The starting design is an 84-residue minibinder that sits against its target, the methyltransferase PNMT from birds (Neognathae), by pairing its own strands with the target's. All structures and binding effects described here are computed, and none has been measured.

Target sequence: GAAAAAPRHETLAALREGYQHFDPRAYLQNNYLPPRADFSSEEFVVPWKLRCLAETFASGEIHGRTLIDVGSGPTIYQLLSACDHFEEIVATDYLAVNREELGRWVRGEPGTFDWSPFIQHVCKIEGRG

Starting binder sequence: VRIRVYKQPPVDFDFEDVDEEEIEEVLKEAVRSVLPQIAEEDDDETLNIEDVKVIYFDDDDPDSEDGYVIVAARAMLDDDFEEQ

Here is the predicted structure of the unmutated complex.
């Protein structure tokens, strides 16, 4: 019917538009740099996620050969605490631009987004200094 | 650790209506879409979906038990999952 077609068309158009225009570098700059990336602010939830992940892996109950992260987007902070518990990590995303951004970080290419503040925070949480 | 990047094929997520009991199944469905890509590139030895453990966090509520998920899969080892 017309109602089903209208919502479906509008949703598909929105997804297609976002897909064609998504810029992972701008997304990272807008969401993972100051002022939004303020580790002392309750509104910035990433430090909470890092703590939860560090606690999840600290027990050693979750380990193995391969971890698969579903819907990684262009970010790697969610993978940091798992690195010592798996031989391999598979990051995934539907958008090629996100996978290209992740690939740049994996290969260590110059000019990739600097995750050092997040890595340092995880090191503090895990007692690495 | 070796890190690789694979395409997550489209999965029908209804993010606005997903209840907590369905989250694990939706994520296992996404993993089922990824496992053949790993097997194809690794030349046959594939992870079994039955060895997949789903871990997730709700990123909208720090007090929530739920969240967005890191899906962990294990090789079959003598000391598989530790029960908790």
């Amino acid at each position: 019917g017309a109602a089903a077609a209208a919502p479906r068309h509008e949703t598909l158009a929105a997804l297609r538009e976002g897909y064609q225009h998504f810029d992972p570098r701008a997304y990272l700059q807008n969401n993972y740099l100051p002022p939004r990336a303020d580790f002392s602010s309750e509104e910035f939830v990433v430090p909470w996620k890092l703590r939860c992940l560090a606690e999840t892996f600290a027990s050693g109950e979750i380990h193995g050969r391969t971890l698969i992260d579903v819907g990684s987007g262009p970010t790697i902070y969610q993978l940091l605490s798992a690195c010592d518990h798996f031989e391999e990590i598979v990051a995934t995303d539907y958008l090629a631009v996100n996978r290209e951004e992740l690939g740049r970080w994996v290969r260590g290419e110059p000019g990739t987004f600097d995750w050092s503040p997040f890595i340092q925070h995880v090191c503090k949480i895990e007692g690495r200094g | 650790v070796r890190i690789r990047v694979y395409k997550q094929p489209p999965v029908d997520f209804d993010f606005e209506d997903v209840d907590e009991e369905e989250i694990e199944e939706v994520l296992k469905e996404a993993v089922r879409s990824v496992l053949p890509q790993i097997a194809e590139e690794d030349d046959d030895e594939t992870l079994n979906i039955e060895d997949v453990k789903v871990i997730y966090f709700d990123d909208d509520d720090p007090d929530s038990e739920d969240g967005y998920v890191i899906v962990a899969a294990r090789a079959m080892l003598d000391d598989d999952f530790e029960e908790q």

The binder's first strand forms backbone hydrogen bonds along target E87 to D93, and its third strand pairs with target T66 and I68. Its helix covers target V70, V90 and T92, while its second strand reaches target C52, L53 and I62. Each candidate adds mutations to the baseline, the best binder so far.

What does I3F+P10A do in candidate 1? Binder I3, in the first strand, rests against target W105 and V106, and loop residue P10 touches target Y94.

Prediction: Binding is about the same. F3 additionally reaches target L79, C83 and I89, and A10 still meets Y94. The hydrophobic patch seems to have room for a ring, but the pair is not kept.

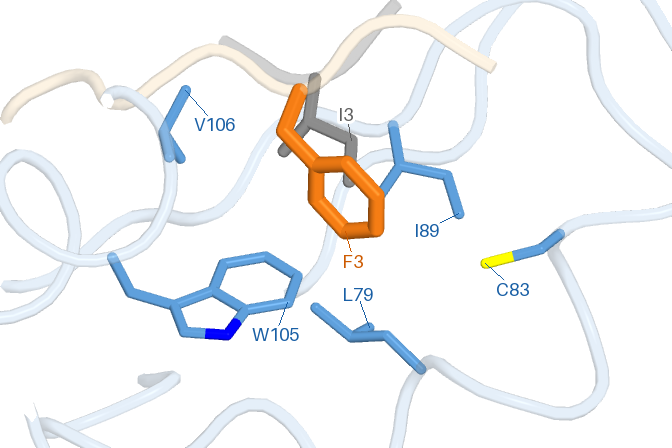
I3F beside target L79, C83, I89, W105 and V106, with the old side chain gray, the new one orange and target residues blue. Dashes in these pictures mark polar contacts in a single prediction; the text goes by what most predictions agree on, which may be fewer bonds.

How does candidate 2, Y6V+P62Q+A73L, fare? First-strand Y6 lies on target V90, loop residue P62 has no stable partner, and third-strand A73 bonds to target T66 through its backbone.

Prediction: Affinity increases, and this becomes the baseline. V6 preserves the strand pairing, Q62 meets target W48, and L73 adds side-chain contact with target T66 and I68. The added packing may outweigh contacts lost by binder Q8, L27 and V34, though no single mutation can be credited.

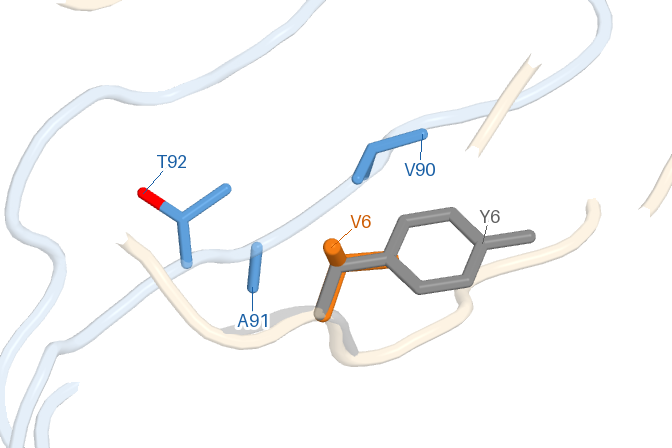
Y6V near target V90, A91 and T92.

Does Q8T+F57L change anything in candidate 3? Binder Q8, just past the first strand, hydrogen-bonds to target T92 and the D93 backbone. Binder F57, in the second strand, touches target C52.

Prediction: Binding holds level, so the baseline stays. T8 loses the bond to T92 but keeps the backbone pairing, and L57 moves to target T56. Glutamine's side-chain bond looks dispensable.

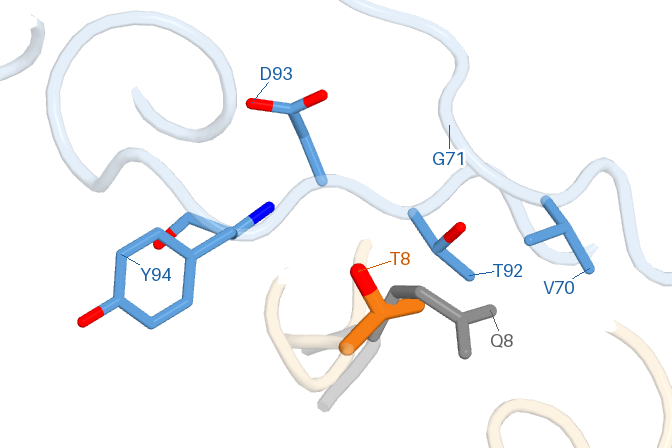
Q8T with target V70, G71, T92, D93 and Y94.

What about V5I+Q8T+Q62S in candidate 4? First-strand V5 sits against target R99 and L102, binder Q8 against T92 and D93, and binder Q62 against W48.

Prediction: There is little change in affinity, and nothing is carried forward. The binder shifts, I5 keeps the same partners, T8 bonds to the target Y94 backbone, and S62 leaves W48. Gains and losses may simply cancel.

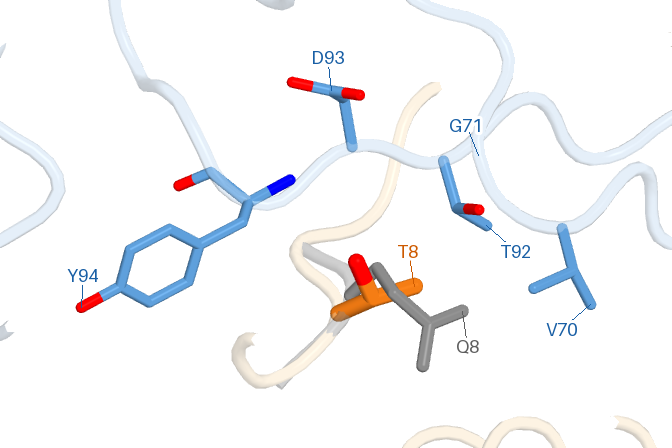
Q8T among target T92, D93 and Y94.

Where does V1P+Q8N+Q62S take candidate 5? The binder's N-terminal V1 touches target C83, E88 and I89, while Q8 again starts on target T92 and D93, and Q62 on target W48.

Prediction: Binding is weaker, and the candidate is dropped. The pose moves, P1 trades target E88 for E87, and N8 bonds to the target backbone at D93 and Y94. Binder S62 and D59 both lose W48, which might matter, although Q62S also appeared in the neutral candidate 4.

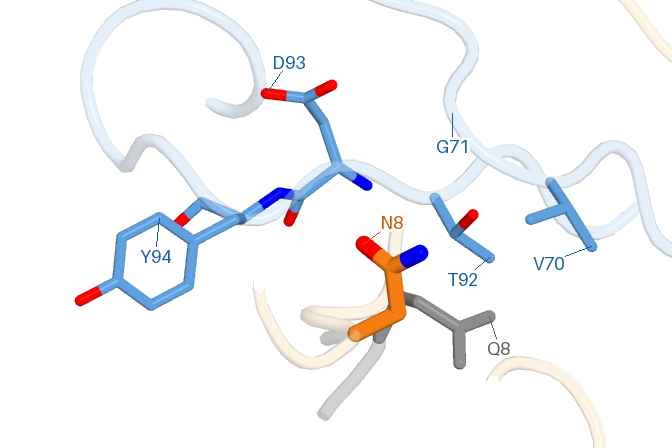
Q8N alongside target T92, D93 and Y94.

Does R2K+Q84E matter in candidate 6? First-strand R2 pairs with the backbone of target E87 and I89 and leans on E88. The binder's C-terminal Q84 only grazes target H63.

Prediction: Affinity is essentially unchanged, as is the baseline. K2 keeps arginine's positive charge and its contacts, while E84 has no lasting partner. Either basic residue appears to suit this acidic spot.

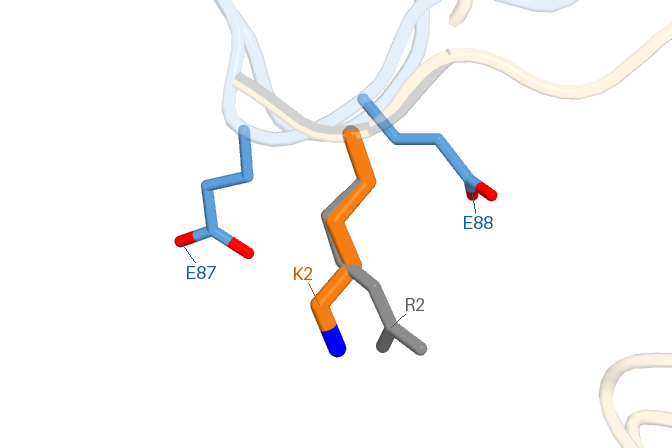
R2K next to target E87 and E88.

What follows from K7I+F57T in candidate 7? K7 ends the binder's first strand against target Y94 and R99, and binder F57 touches target C52.

Prediction: Binding is weaker, and the pair is discarded. The binder cannot be placed reliably, so there are no trustworthy new contacts to read. Since leucine was tolerated at 57, a small polar threonine may be insufficient there, but the loss of lysine could equally be responsible.

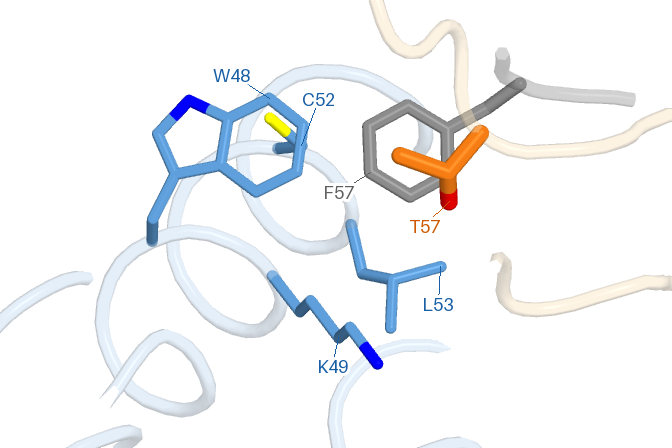
F57T with target W48, K49, C52 and L53.

How does candidate 8 respond to V1L+L73I? Binder V1 touches target C83, E88 and I89, and third-strand L73 lies over target T66 and I68, with a backbone bond to T66.

Prediction: Affinity stays about level, and neither mutation is retained. L1 keeps valine's partners. I73 gives up its old contacts for target F57, I62, L67 and F86, apparently exchanging one hydrophobic setting for a comparable one.

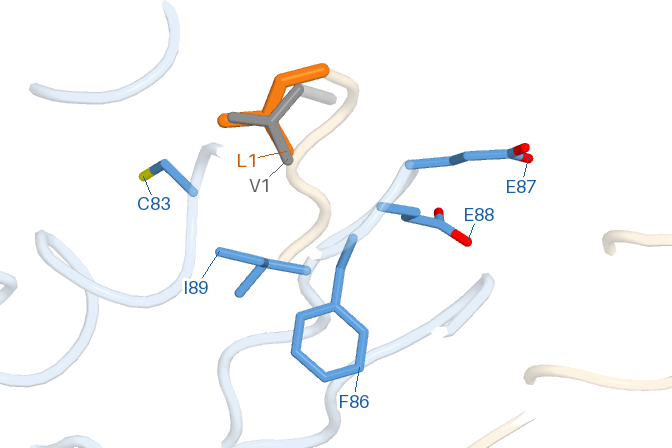
V1L near target C83, E87, E88 and I89.

What is the effect of I3M+Q8T+D80T in candidate 9? Binder I3 meets target W105 and V106, binder Q8 meets T92 and D93, and D80, in the binder's tail, has no regular contact.

Prediction: Binding is much as before, leaving the baseline in place. M3 also reaches target I76, T8 keeps the backbone bond to D93, and T80 stays free. Position 3 seems to accept varied hydrophobic shapes.

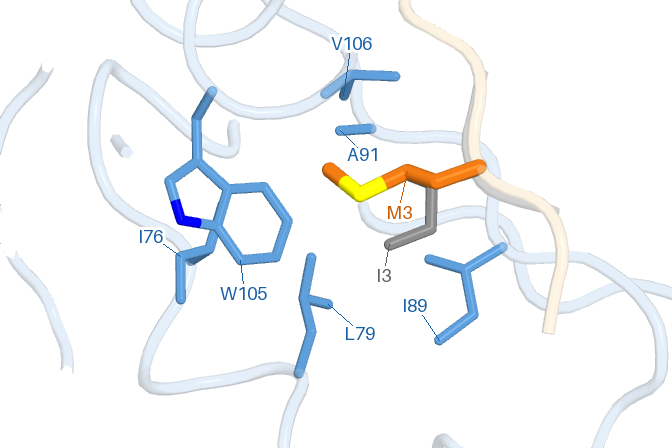
I3M among target I76, L79, W105 and V106.

What happens with V5I+P10F in candidate 10? Binder V5 lies against target R99 and L102, and binder P10 against target Y94.

Prediction: No clear change in affinity emerges, so the pair is set aside. I5 has the same neighbors, while F10 extends to target L12, L15 and Y19. The contacts do not explain why this broader reach brings no gain.

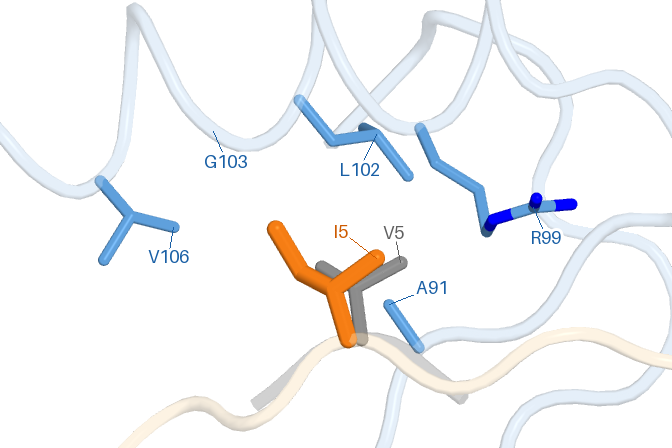
V5I beside target A91, R99, L102 and V106.

How does D66Y+G67Y play out in candidate 11? Both lie in the loop before the binder's third strand, where D66 makes a backbone hydrogen bond to target K49 and G67 has no consistent partner.

Prediction: Binding is comparable, and the baseline stands. Y67 settles against target W48 and K49, but Y66 loses its hold, so one contact may just replace another.

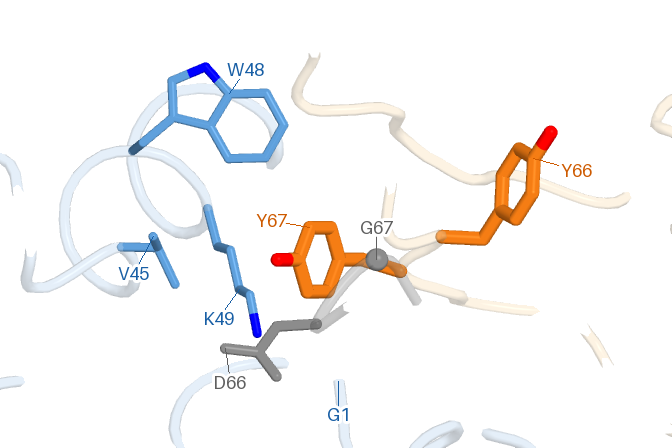
G67Y and D66Y near target V45, W48 and K49.

What does candidate 12 make of D61R+R74F? Binder D61 is a loop residue without a settled contact, and third-strand R74 only brushes target T66.

Prediction: Binding is stronger, making this the new baseline. The binder repositions, with F74 against target L53, F57, L67 and D69, R61 along target V45 and W48, and binder V71 meeting W48 and K49. An aromatic ring plausibly suits the largely hydrophobic pocket better than a charge, though R61 and the new pose may share the credit.

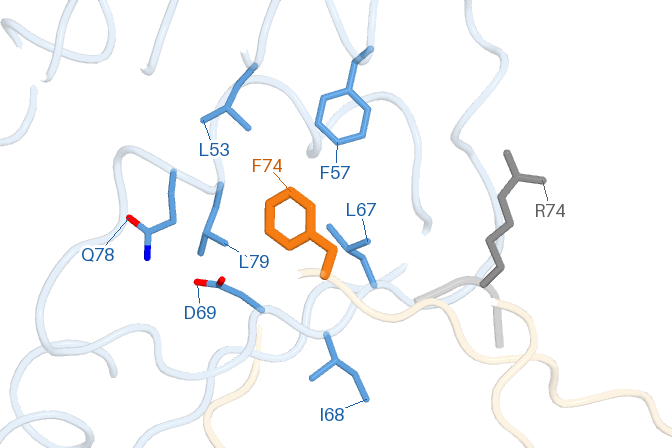
R74F with target L53, F57, L67 and D69, the old binder overlaid on the new pose.

Does Q8E+I55M+A75V alter binding in candidate 13? Binder Q8 now hydrogen-bonds to target G71, T92 and D93. Second-strand I55 touches target T56, and third-strand A75 pairs with the target I68 backbone.

Prediction: Affinity decreases, and the mutations are dropped. E8 and V75 keep the earlier contacts and M55 adds target I62, while binder R4 loses target V90. Placing a negative charge beside target D93 is a possible cost, but is not tested alone.

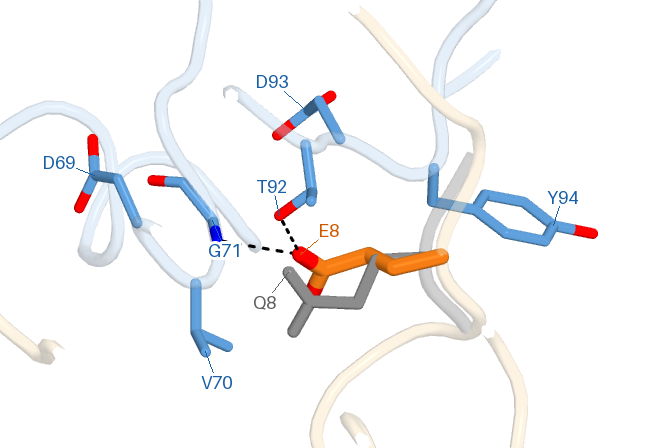
Q8E near target D69, G71, T92 and D93.

Where does R4A+V5I+F57L leave candidate 14? First-strand R4 forms a salt bridge with target E88 and touches V90. Binder V5 meets target R99 and L102, and binder F57 meets W48 and C52.

Prediction: Weaker binding results, so the baseline is retained. A4 keeps only its backbone bonds, I5 holds its partners, and L57 exchanges target W48 for T56. The lost salt bridge is the leading suspect, because V5I and F57L appeared in neutral candidates, albeit on an earlier baseline.

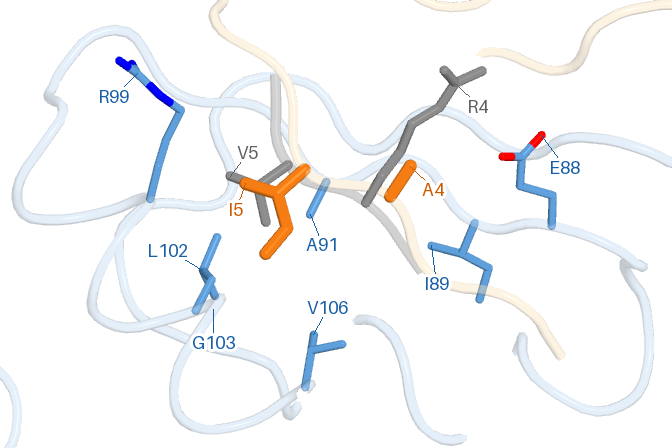
R4A and V5I with target E88, I89, A91, R99 and L102.

What comes of Q8T+V31A in candidate 15? Binder Q8 contacts target V70, G71, T92 and D93, while V31, in the binder's helix, skims target I68 and V70.

Prediction: Affinity increases, and both mutations join the baseline. T8 retains only T92 and the backbone bond to D93, and A31 remains peripheral. Contacts are lost overall, so they do not explain the gain. Earlier Q8T candidates were neutral, suggesting a role for V31A or the changed pose.

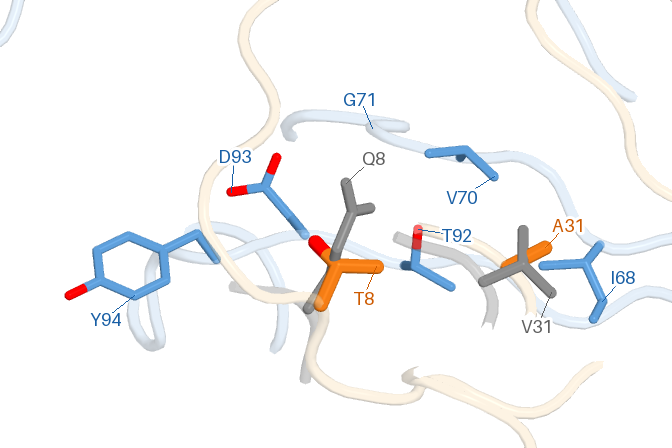
Q8T and V31A around target I68, V70, T92 and D93.

How does K7R+A75Y fare in candidate 16? Binder K7 lies along target Y94 and R99, and binder A75 makes a backbone bond with target I68.

Prediction: Binding is weaker, and neither mutation is kept. R7 brings its positive charge close to target R99, and Y75 merely grazes target T66. The binder shifts and loses its backbone bonds to target I68 and V70. Charge repulsion and a bulky ring disrupting the strand pairing are both plausible causes.

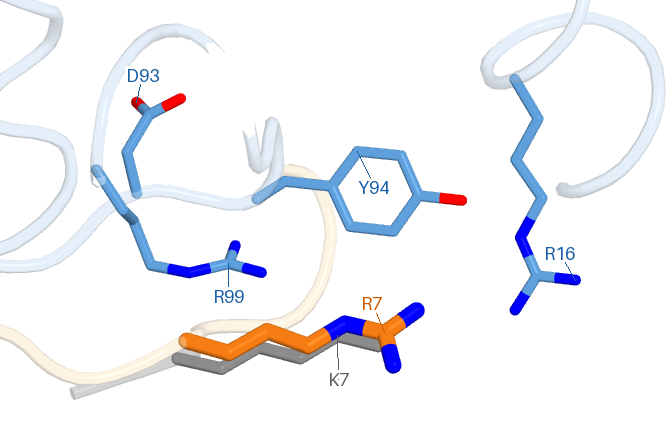
K7R beside target R16, D93, Y94 and R99.

What does V1P+V6Y+M76I do in candidate 17? Binder V1 touches target C83, E88 and I89, binder V6 lies on target V90, and third-strand M76 meets target I62 and F86.

Prediction: Binding is stronger, and this becomes the baseline. P1 swaps target E88 for E87, the restored Y6 keeps valine's contacts, and I76 retains only F86. Elsewhere, binder I3, V34 and R61 pick up target I89, I68 and V45, respectively. The benefit may lie in this resettling, since V1P also appeared in the weaker candidate 5 and tyrosine adds no new partner.

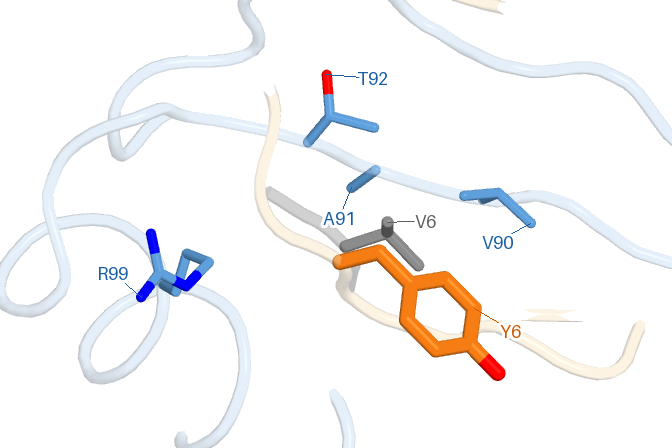
V6Y near target V90, A91, T92 and R99.

Candidate 17 is the best design overall, with a confidently modelled interface and far stronger predicted binding than the start. It carries V1P+Q8T+V31A+D61R+P62Q+A73L+R74F+M76I.

Final binder sequence: PRIRVYKTPPVDFDFEDVDEEEIEEVLKEAARSVLPQIAEEDDDETLNIEDVKVIYFDDDRQDSEDGYVIVALFAILDDDFEEQ

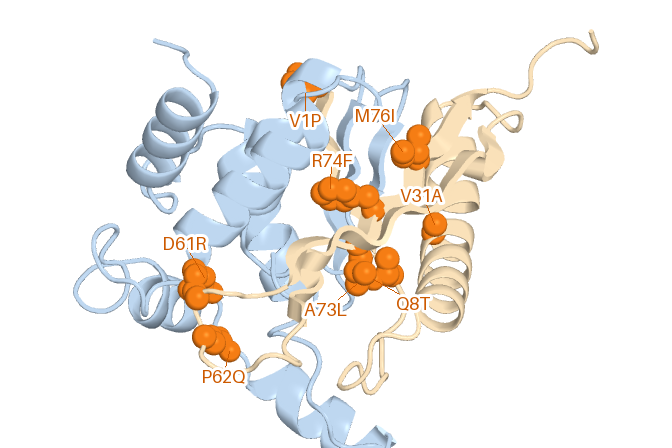
The whole final complex, with the target pale blue, the binder pale orange and side chains that differ from the start shown as orange spheres.

For this target, the predictions favor strand pairing on two fronts: binder positions 2, 4, 6 and 8 along target E87 to D93, and positions 73, 75 and 77 along target V70, I68 and T66. Around that frame they favor basic residues at 2 and 4 beside target E88, and hydrophobic ones at 3 and 5 facing target W105, V106 and L102. Lysine at 7 and threonine at 8 suit the end of the first strand.

Across the interface, the favored arrangement puts phenylalanine at 74 against target L53, F57 and L67, keeps a small residue at 75, and surrounds target W48 with binder F57, R61 and V71. Extra bulk at 3, 10 or 67 brings no predicted gain in the combinations tried.

The weaker candidates suggest avoiding the loss of R4's salt bridge, an acid at 8, arginine or isoleucine at 7, threonine at 57 and a large ring at 75. Each came with other mutations, so these cautions remain inferences.